# Tuning an antibody against a CDGSH iron-sulfur domain

The target was a CDGSH iron-sulfur domain-containing protein from Planctomycetota: MSEEKLTIRMREHGPLVLPAKFIIVDHLGNPFPLPVGKENVALCRCGASKAKPFCDGSHKACGFQASETAPAPPAAPPIS

The starting antibody Fv, with heavy (HC) and light (LC) chains each numbered sequentially: VH: EVQLVQSGGGLVQPGRSLRLSCTASGFIFSFFSMSWVRQAPGKGLEWVGFISSKLYDYTTEYAASVKGRFTISRDDSKSIAYLQMNSLKTEDTAVYYCTRREDDDDYWGQGTLVTVSS VL: DVVMTQSPLSLPVTPGEPASISCRSSQSLLYFFGFNYLDWYLQKPGQSPQLLIYLASSRSSGVPDRFSGSGSGTDFTLKISRVEAEDVGVYYCMQTTPGGPLTFGPGTKVDIK

Here is the predicted structure of the unmutated complex.
């Protein structure tokens, strides 16, 4: 049976947004506590957050720019 | 551009039912929870409830003042959130807003007036 | 339920002058890593509410820097460094703590005198 993949979303000019179904650990392996009852967590992309790894809105103050979109999927090969 | 366009309000008598709709565009609707907030005439804002995203199995929560009478639902194929209001009371008279909020991404519908009067 | 209060409930202001609004919650809104789950909204006359400040001190997109939020735990303040005519309306604080119903404060009406 295939497992349904979880989605990580980029917010334009902002954080990565993850479902609150992950265990997030620091570089020593210690888990960060996550808020109970929130669906999603936001991780810093800009590097300016005062609450790393979590987004605190600093991306707006530092003018972070990221609007990349996914490339189109490759064309399927012809059916033989 | 994100838009939330509301419909379905009006004047109804106490004890009757009404369904409000909130049609979303400009984002992938199934990824987001949706909330309803109301504002009685001349009064402040009151949270009504929410419905979670598809990932969280569309669970709902309600304010105590409406629990058991109101039902929040959604149709992700049409990008519509619904507020079914049963057993309406005069104190349910308000402008009703649908909202989508994620961090600082805050979007509100234009509001729909519901008047419950004999 | 968390009870939210605001002071003052009515605030007449002179354009160009500062304004300050207090919000108090019946229980702490401070959670891990110093996040305070307290938002500020402005509802201008005839409009839907708009988010000004989230997480107590972070300005929402497009909000001028004359707006600032501060405070922690149970006591929070919204300041407008120089009030402009477009700032009139009703300001609400709202708690967004995980696992519970959301609660708005009663609102502070800011008006030009």
């Amino acid at each position: 049976m295939s497992e349904e993949k979880l989605t990580i979303r980029m917010r334009e000019h902002g954080p990565l947004v993850l479902p609150a179904k992950f265990i997030i650990v620091d570089h020593l392996g210690n888990p960060f506590p996550l808020p109970v009852g929130k669906e999603n967590v936001a991780l810093c992309r800009c590097g300016a957050s005062k609450a790393k790894p979590f987004c605190d809105g600093s991306h707006k103050a530092c003018g972070f720019q990221a609007s990349e979109t996914a490339p189109a999927p490759p064309a399927a090969p012809p059916i033989s | 551009e994100v838009q939330l366009v509301q419909s379905g309000g009006g004047l109804v008598q106490p004890g009757r039912s009404l369904r409000l709709s909130c049609t979303a565009s400009g984002f992938i609707f199934s990824f987001f929870s949706m909330s309803w907030v109301r504002q009685a005439p001349g009064k402040g804002l009151e949270w009504v409830g929410f419905i979670s995203s598809k990932l969280y199995d569309y669970t709902t929560e309600y304010a105590a003042s409406v629990k058991g009478r109101f039902t929040i639902s959604r149709d992700d194929s049409k990008s519509i959130a619904y507020l079914q209001m049963n057993s309406l009371k005069t104190e349910d008279t308000a402008v009703y807003y649908c909202t989508r909020r994620e961090d600082d991404d805050d979007y509100w519908g234009q509001g729909t007036l519901v008047t419950v009067s004999s | 339920d968390v009870v939210m209060t605001q002071s003052p409930l009515s605030l007449p202001v002179t354009p160009g002058e500062p304004a300050s609004i207090s919000c108090r919650s019946s229980q702490s809104l401070l959670y891990f890593f110093g996040f305070n789950y307290l938002d500020w909204y402005l509802q201008k006359p005839g409009q839907s509410p708009q988010l000004l400040i989230y997480l107590a001190s972070s300005r929402s997109s497009g909000v001028p820097d004359r707006f600032s939020g501060s405070g922690s735990g149970t006591d929070f303040t919204l300041k407008i460094s120089r009030v402009e005519a477009e700032d009139v309306g009703v300001y609400y604080c709202m708690q967004t703590t995980p696992g519970g119903p959301l609660t708005f404060g009663p609102g502070t009406k800011v008006d030009i005198k």

All structures and binding effects here were predicted by computer, and none was measured.

1. The first variant was HC F31G/D105E. HC F31 had rested against target T7 and R9, and HC D105 had formed a salt bridge with target R11. The predicted effect on binding was negative, and no reliable complex emerged. Glycine may have left an empty space where the ring sat, or the longer acid may have fitted poorly.

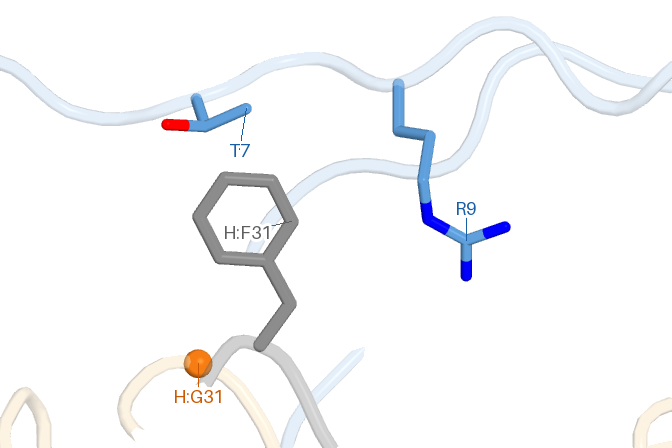
HC F31G beside target T7 and R9, with the old side chain gray, the new one orange and target residues blue. Each close-up shows one of several predicted models, with close polar atoms joined by dashes; the text follows the consensus of the predictions, so the two can differ.

2. HC Y56D came with LC R59K. The tyrosine had hydrogen-bonded to the backbone of target A20 and E39 and leaned on K21 and E39, while the arginine only grazed target K60. The variant was predicted to hold on more loosely than the working design, still the starting Fv. Its placement was uncertain, but aspartate probably lacked the tyrosine's reach.

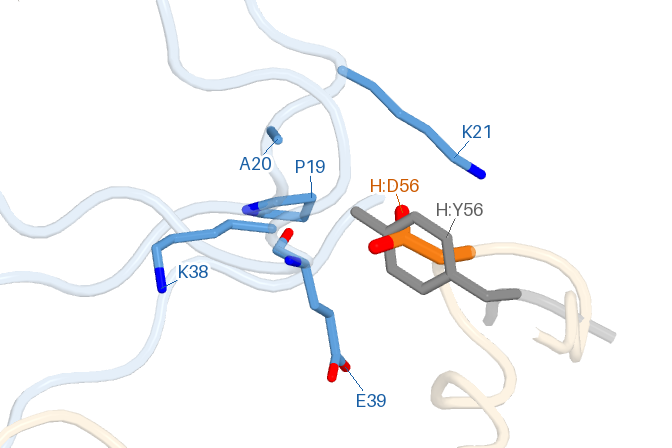
HC Y56D with target P19, A20, K21, K38 and E39.

3. HC Y56E/D105N replaced the same tyrosine and neutralized an acidic partner of target R11. Predicted binding was impaired, with no dependable structure to inspect. Glutamate would supply no ring and would bring negative charge close to target E39, though the asparagine could also have contributed.

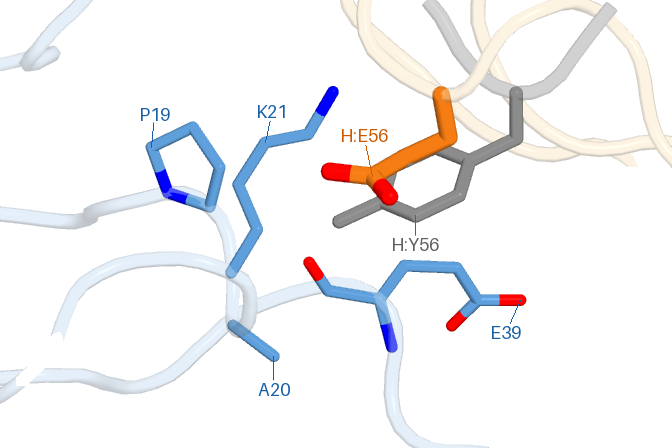
HC Y56E with target P19, A20, K21 and E39.

4. HC F31D and LC G99V changed the ring beside target T7 and R9 and a glycine that brushed target V36 and G37. The computed effect was negative, and the binding mode was unresolved. An acid near an arginine looks attractive, but it may not have made up for the ring's broad surface.

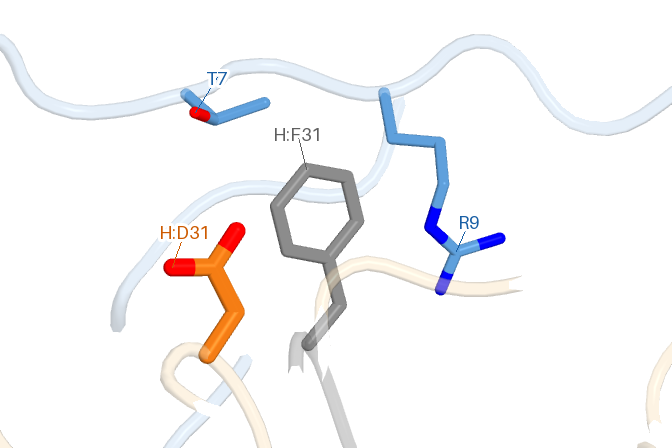
HC F31D with target T7 and R9.

5. HC D105Y joined LC Y37W/P98L. The aspartate had paired with target R11, the tyrosine had skimmed target P35, and the proline had sat against target P35 and K38. The modelled grip was about as tight as before, and the working design stayed unchanged. HC Y105 still lay against R11, which gained a salt bridge from HC E102. LC W37 covered P35 and K38, while LC L98 only grazed target V36. Neighbors apparently took over the vacated roles.

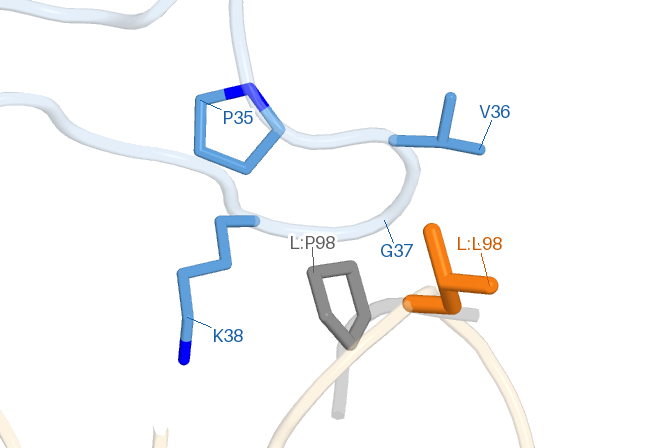
LC P98L with target P35, V36, G37 and K38.

6. HC F32W and LC G99L enlarged a ring touching target R9 and the glycine near target V36 and G37. Binding was predicted to suffer, and the Fv could not be placed reliably. Crowding at either site was a possible cause.

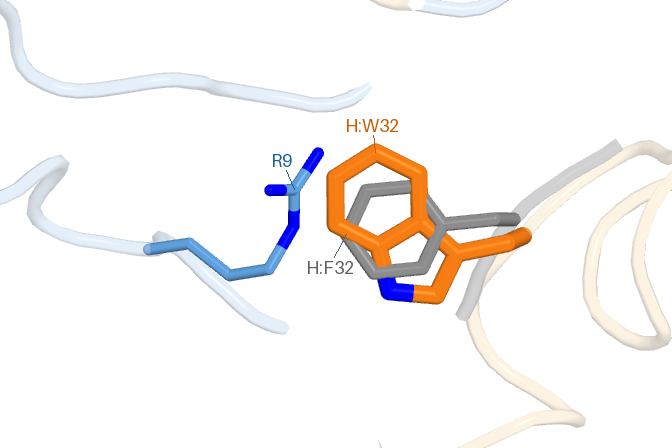
HC F32W with target R9.

7. HC Y56R and LC G99F altered the tyrosine spanning target A20, K21 and E39 and the glycine by target G37. The expected effect on binding was negative, without a trustworthy complex. Arginine might have paired with E39, but it also risked repulsion from K21, and the new ring may have lacked room.

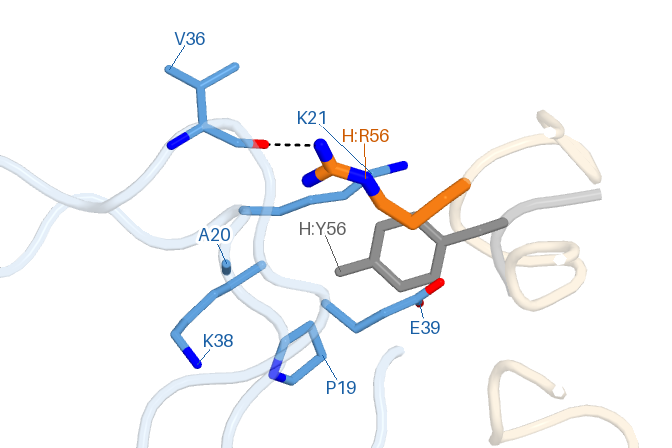
HC Y56R with target P19, A20, K21, V36, K38 and E39.

8. HC E102Y/D104M exchanged two acids in CDR-H3. HC E102 had paired with target R9 and touched V17, and HC D104 had bridged target R11 and K60. A looser hold was predicted, with no settled arrangement. Neutral side chains probably could not replace the attraction to this basic patch.

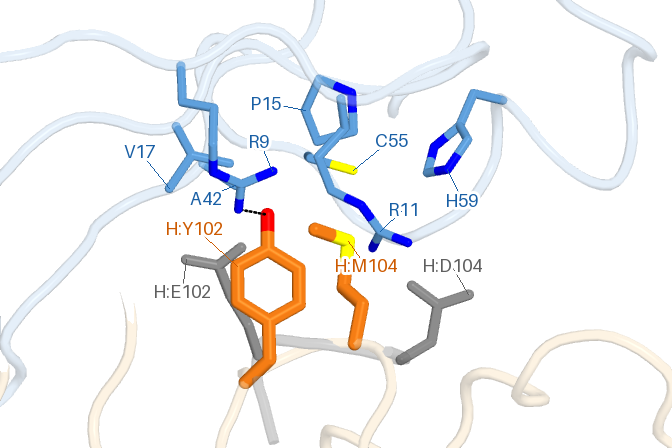
HC E102Y/D104M with target R9, R11, P15, V17, A42, C55 and H59.

9. HC D105K and LC G99M reversed a charge facing target R11 and lengthened the residue near target V36 and G37. Modelled binding was impaired, and the geometry was unclear. Lysine may have repelled R11, although methionine also repeated the pattern of hydrophobic residues at LC 99 in weaker variants.

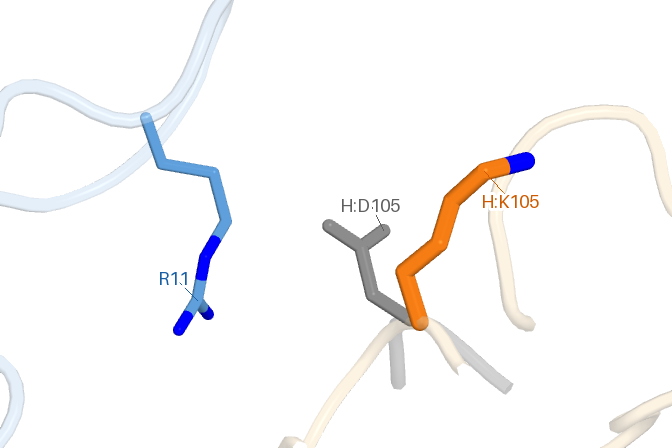
HC D105K with target R11.

10. HC S33T/E102R came with LC F35I. The serine had just reached target E39, the glutamate had paired with target R9, and the phenylalanine had covered target A51, F54 and D56. The predicted effect was negative, with no credible docking. An arginine facing R9 was the likeliest problem, though it was not tested alone.

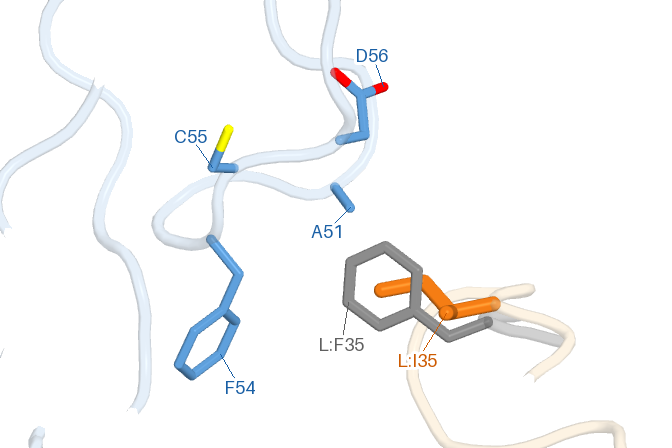
LC F35I with target A51, F54, C55 and D56.

11. HC Y56D returned, now with LC T96I. The tyrosine had bonded to the backbone of target A20 and E39, whereas the threonine had no consistent target contact. The variant was expected to hold on more loosely, and its position was again uncertain. A second drop with a different partner cast suspicion on HC Y56D.

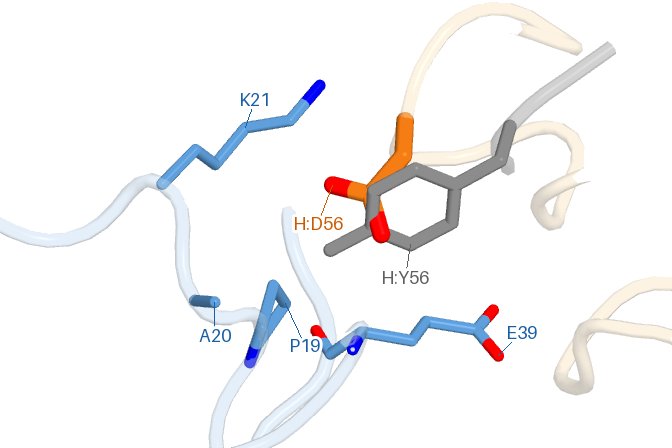
HC Y56D with target P19, A20, K21 and E39.

12. HC Y56K and LC F32L replaced the tyrosine beside target K21 and E39 and a ring lying along target P33, L34 and P35. Predicted binding was impaired, leaving no firm structure. Both charges had now fared poorly at HC 56, suggesting that the tyrosine's shape and hydroxyl mattered more than charge.

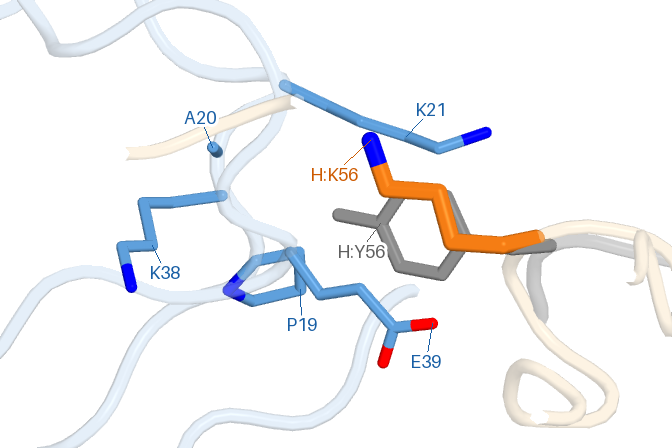
HC Y56K, laid onto the earlier design's pose, with target P19, A20, K21, K38 and E39.

13. LC T96N/P98T/G99D rewrote part of CDR-L3. The threonine had made no lasting contact, the proline had met target P35 and K38, and the glycine had brushed target V36 and G37. The predicted effect was positive, and this became the working design. LC N96 made a backbone hydrogen bond with K38, and LC T98 settled against G37. LC D99 formed a salt bridge with K38 and hydrogen-bonded to the backbone of G37 and target E39, despite the nearby charge of E39. This target loop seemed to prefer polar partners, although the three substitutions shared the credit.

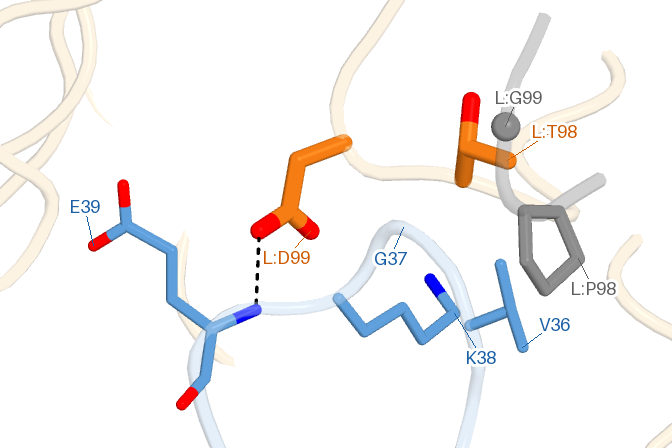
LC P98T/G99D with target V36, G37, K38 and E39, the old binder laid onto the new pose.

14. HC L55K joined LC Y31F/N96A. The leucine had nestled among target L6, P19 and K21, the tyrosine had hydrogen-bonded to the backbone of target V36, and the asparagine's backbone had bonded to target K38. The modelled hold was looser than the working design's. HC K55 kept only P19, LC F31 lost steady contact, and LC D99 lost its salt bridge. LC A96 retained the backbone bond, so the missing leucine and hydroxyl were the likelier causes.

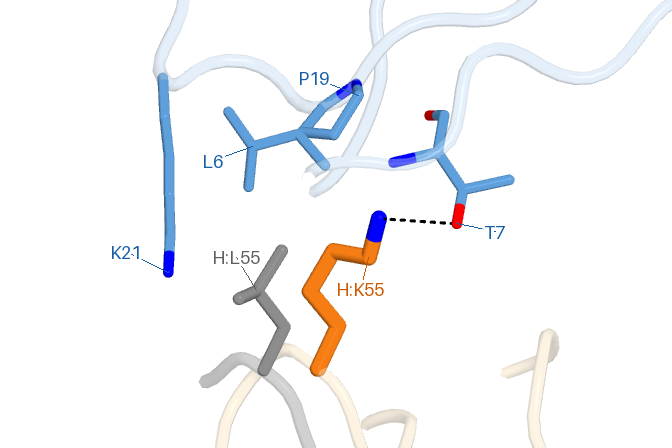
HC L55K with target L6, T7, P19 and K21.

15. HC F31N/Y56L came with LC L55F. The two HC rings had engaged target T7 and R9, and A20, K21 and E39, respectively, while the LC leucine touched target D56. Computed binding was impaired. HC N31 only grazed T7, and HC L56 still met K21 and E39 but lacked the hydrogen bonds. LC F55 kept its contact, while HC D105 lost its salt bridge to target R11. Giving up the two HC aromatics probably cost the most.

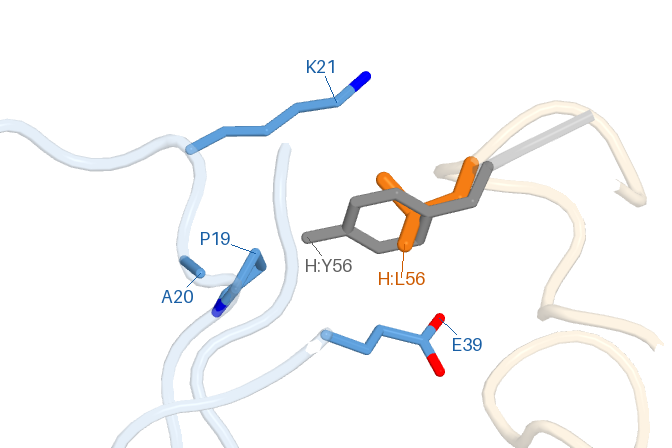
HC Y56L with target P19, A20, K21 and E39.

16. LC F32V/F33N shrank two rings in CDR-L1. The first had by now stretched along target P33 through V36, and the second touched target P35, V41 and F54. The predicted effect was positive, and both substitutions entered the working design. LC V32 kept only target P33, and LC N33 made just glancing contact. However, LC Y31 now lay against target L34 and hydrogen-bonded to its backbone. Smaller neighbors may have let that tyrosine settle in.

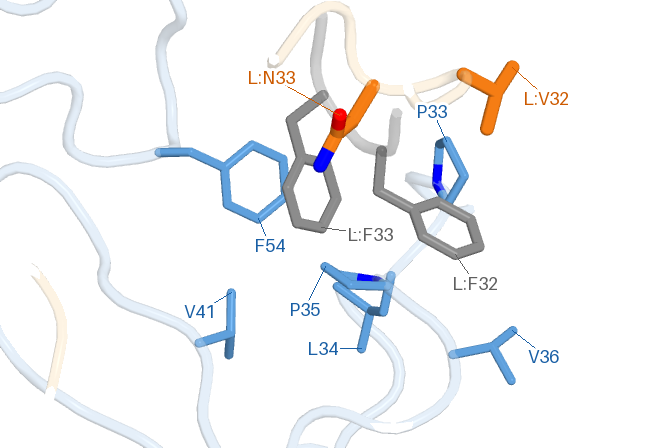
LC F32V/F33N with target P33, L34, P35, V36, V41 and F54.

17. LC F35L/T97L changed the ring over target A51, F54 and D56 and a threonine that skimmed target V36 and K38. The variant was predicted to hold on more tightly and became the working design. LC L35 kept A51 and D56, while LC L97 remained peripheral. LC N33 picked up target F54, LC Y37 met target P35, and HC E102 gained a salt bridge with target R11. The new side chains explained little directly, so the interface may have reseated slightly.

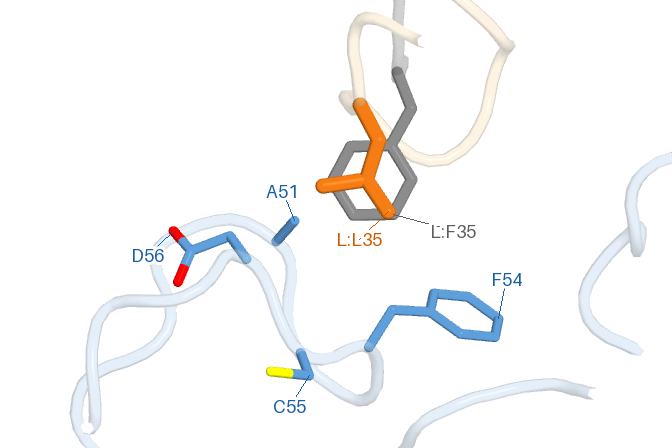
LC F35L with target A51, F54, C55 and D56.

18. HC F32K and LC L55A replaced the ring against target R9 and the leucine against target D56. Predicted binding was severely impaired. HC K32 placed positive charge beside R9, LC A55 lost touch with the target, and HC E102 lost a hydrogen bond to target N40. Repulsion and lost packing probably outweighed the salt bridges regained by HC D105 and LC D99.

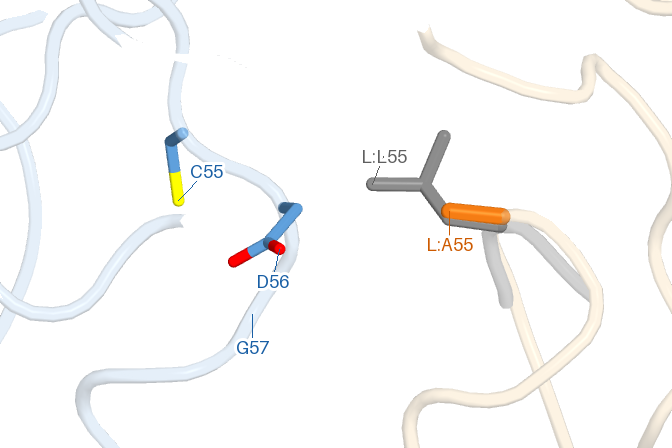
LC L55A with target C55, D56 and G57.

The best design was variant 17, carrying LC F32V/F33N/F35L/T96N/T97L/P98T/G99D and the original HC. It was predicted to bind far better than the start, with moderate confidence in the interface. Its sequence was: VH: EVQLVQSGGGLVQPGRSLRLSCTASGFIFSFFSMSWVRQAPGKGLEWVGFISSKLYDYTTEYAASVKGRFTISRDDSKSIAYLQMNSLKTEDTAVYYCTRREDDDDYWGQGTLVTVSS VL: DVVMTQSPLSLPVTPGEPASISCRSSQSLLYVNGLNYLDWYLQKPGQSPQLLIYLASSRSSGVPDRFSGSGSGTDFTLKISRVEAEDVGVYYCMQNLTDGPLTFGPGTKVDIK

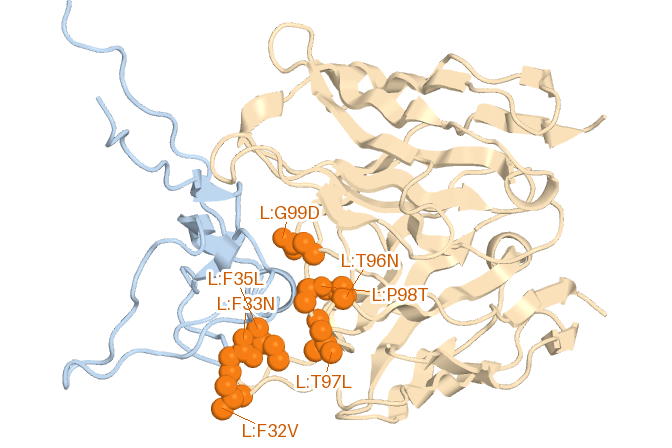
The final complex, with the target pale blue, the binder pale orange and side chains that differ from the start as orange spheres.

Substitutions always came in groups, so lessons about single positions remained inferences. On the HC, the predictions favored acids at 102 and 104 facing target R9, R11 and K60, with some latitude at 105. They also favored phenylalanines at HC 31 and 32 against R9, leucine at HC 55 among target L6, P19 and K21, and tyrosine at HC 56 to reach the backbone of target A20 and E39.

On the LC, they favored tyrosine at 31 along target P33 to P35, smaller side chains than phenylalanine at 32, 33 and 35, and leucine at 55 against target D56. Target G37 to E39 appeared best matched by polar residues at LC 96 and 98 and aspartate at LC 99. The predictions argued against positive charge near target R9 and R11, replacing HC Y56, and hydrophobic bulk at LC 99.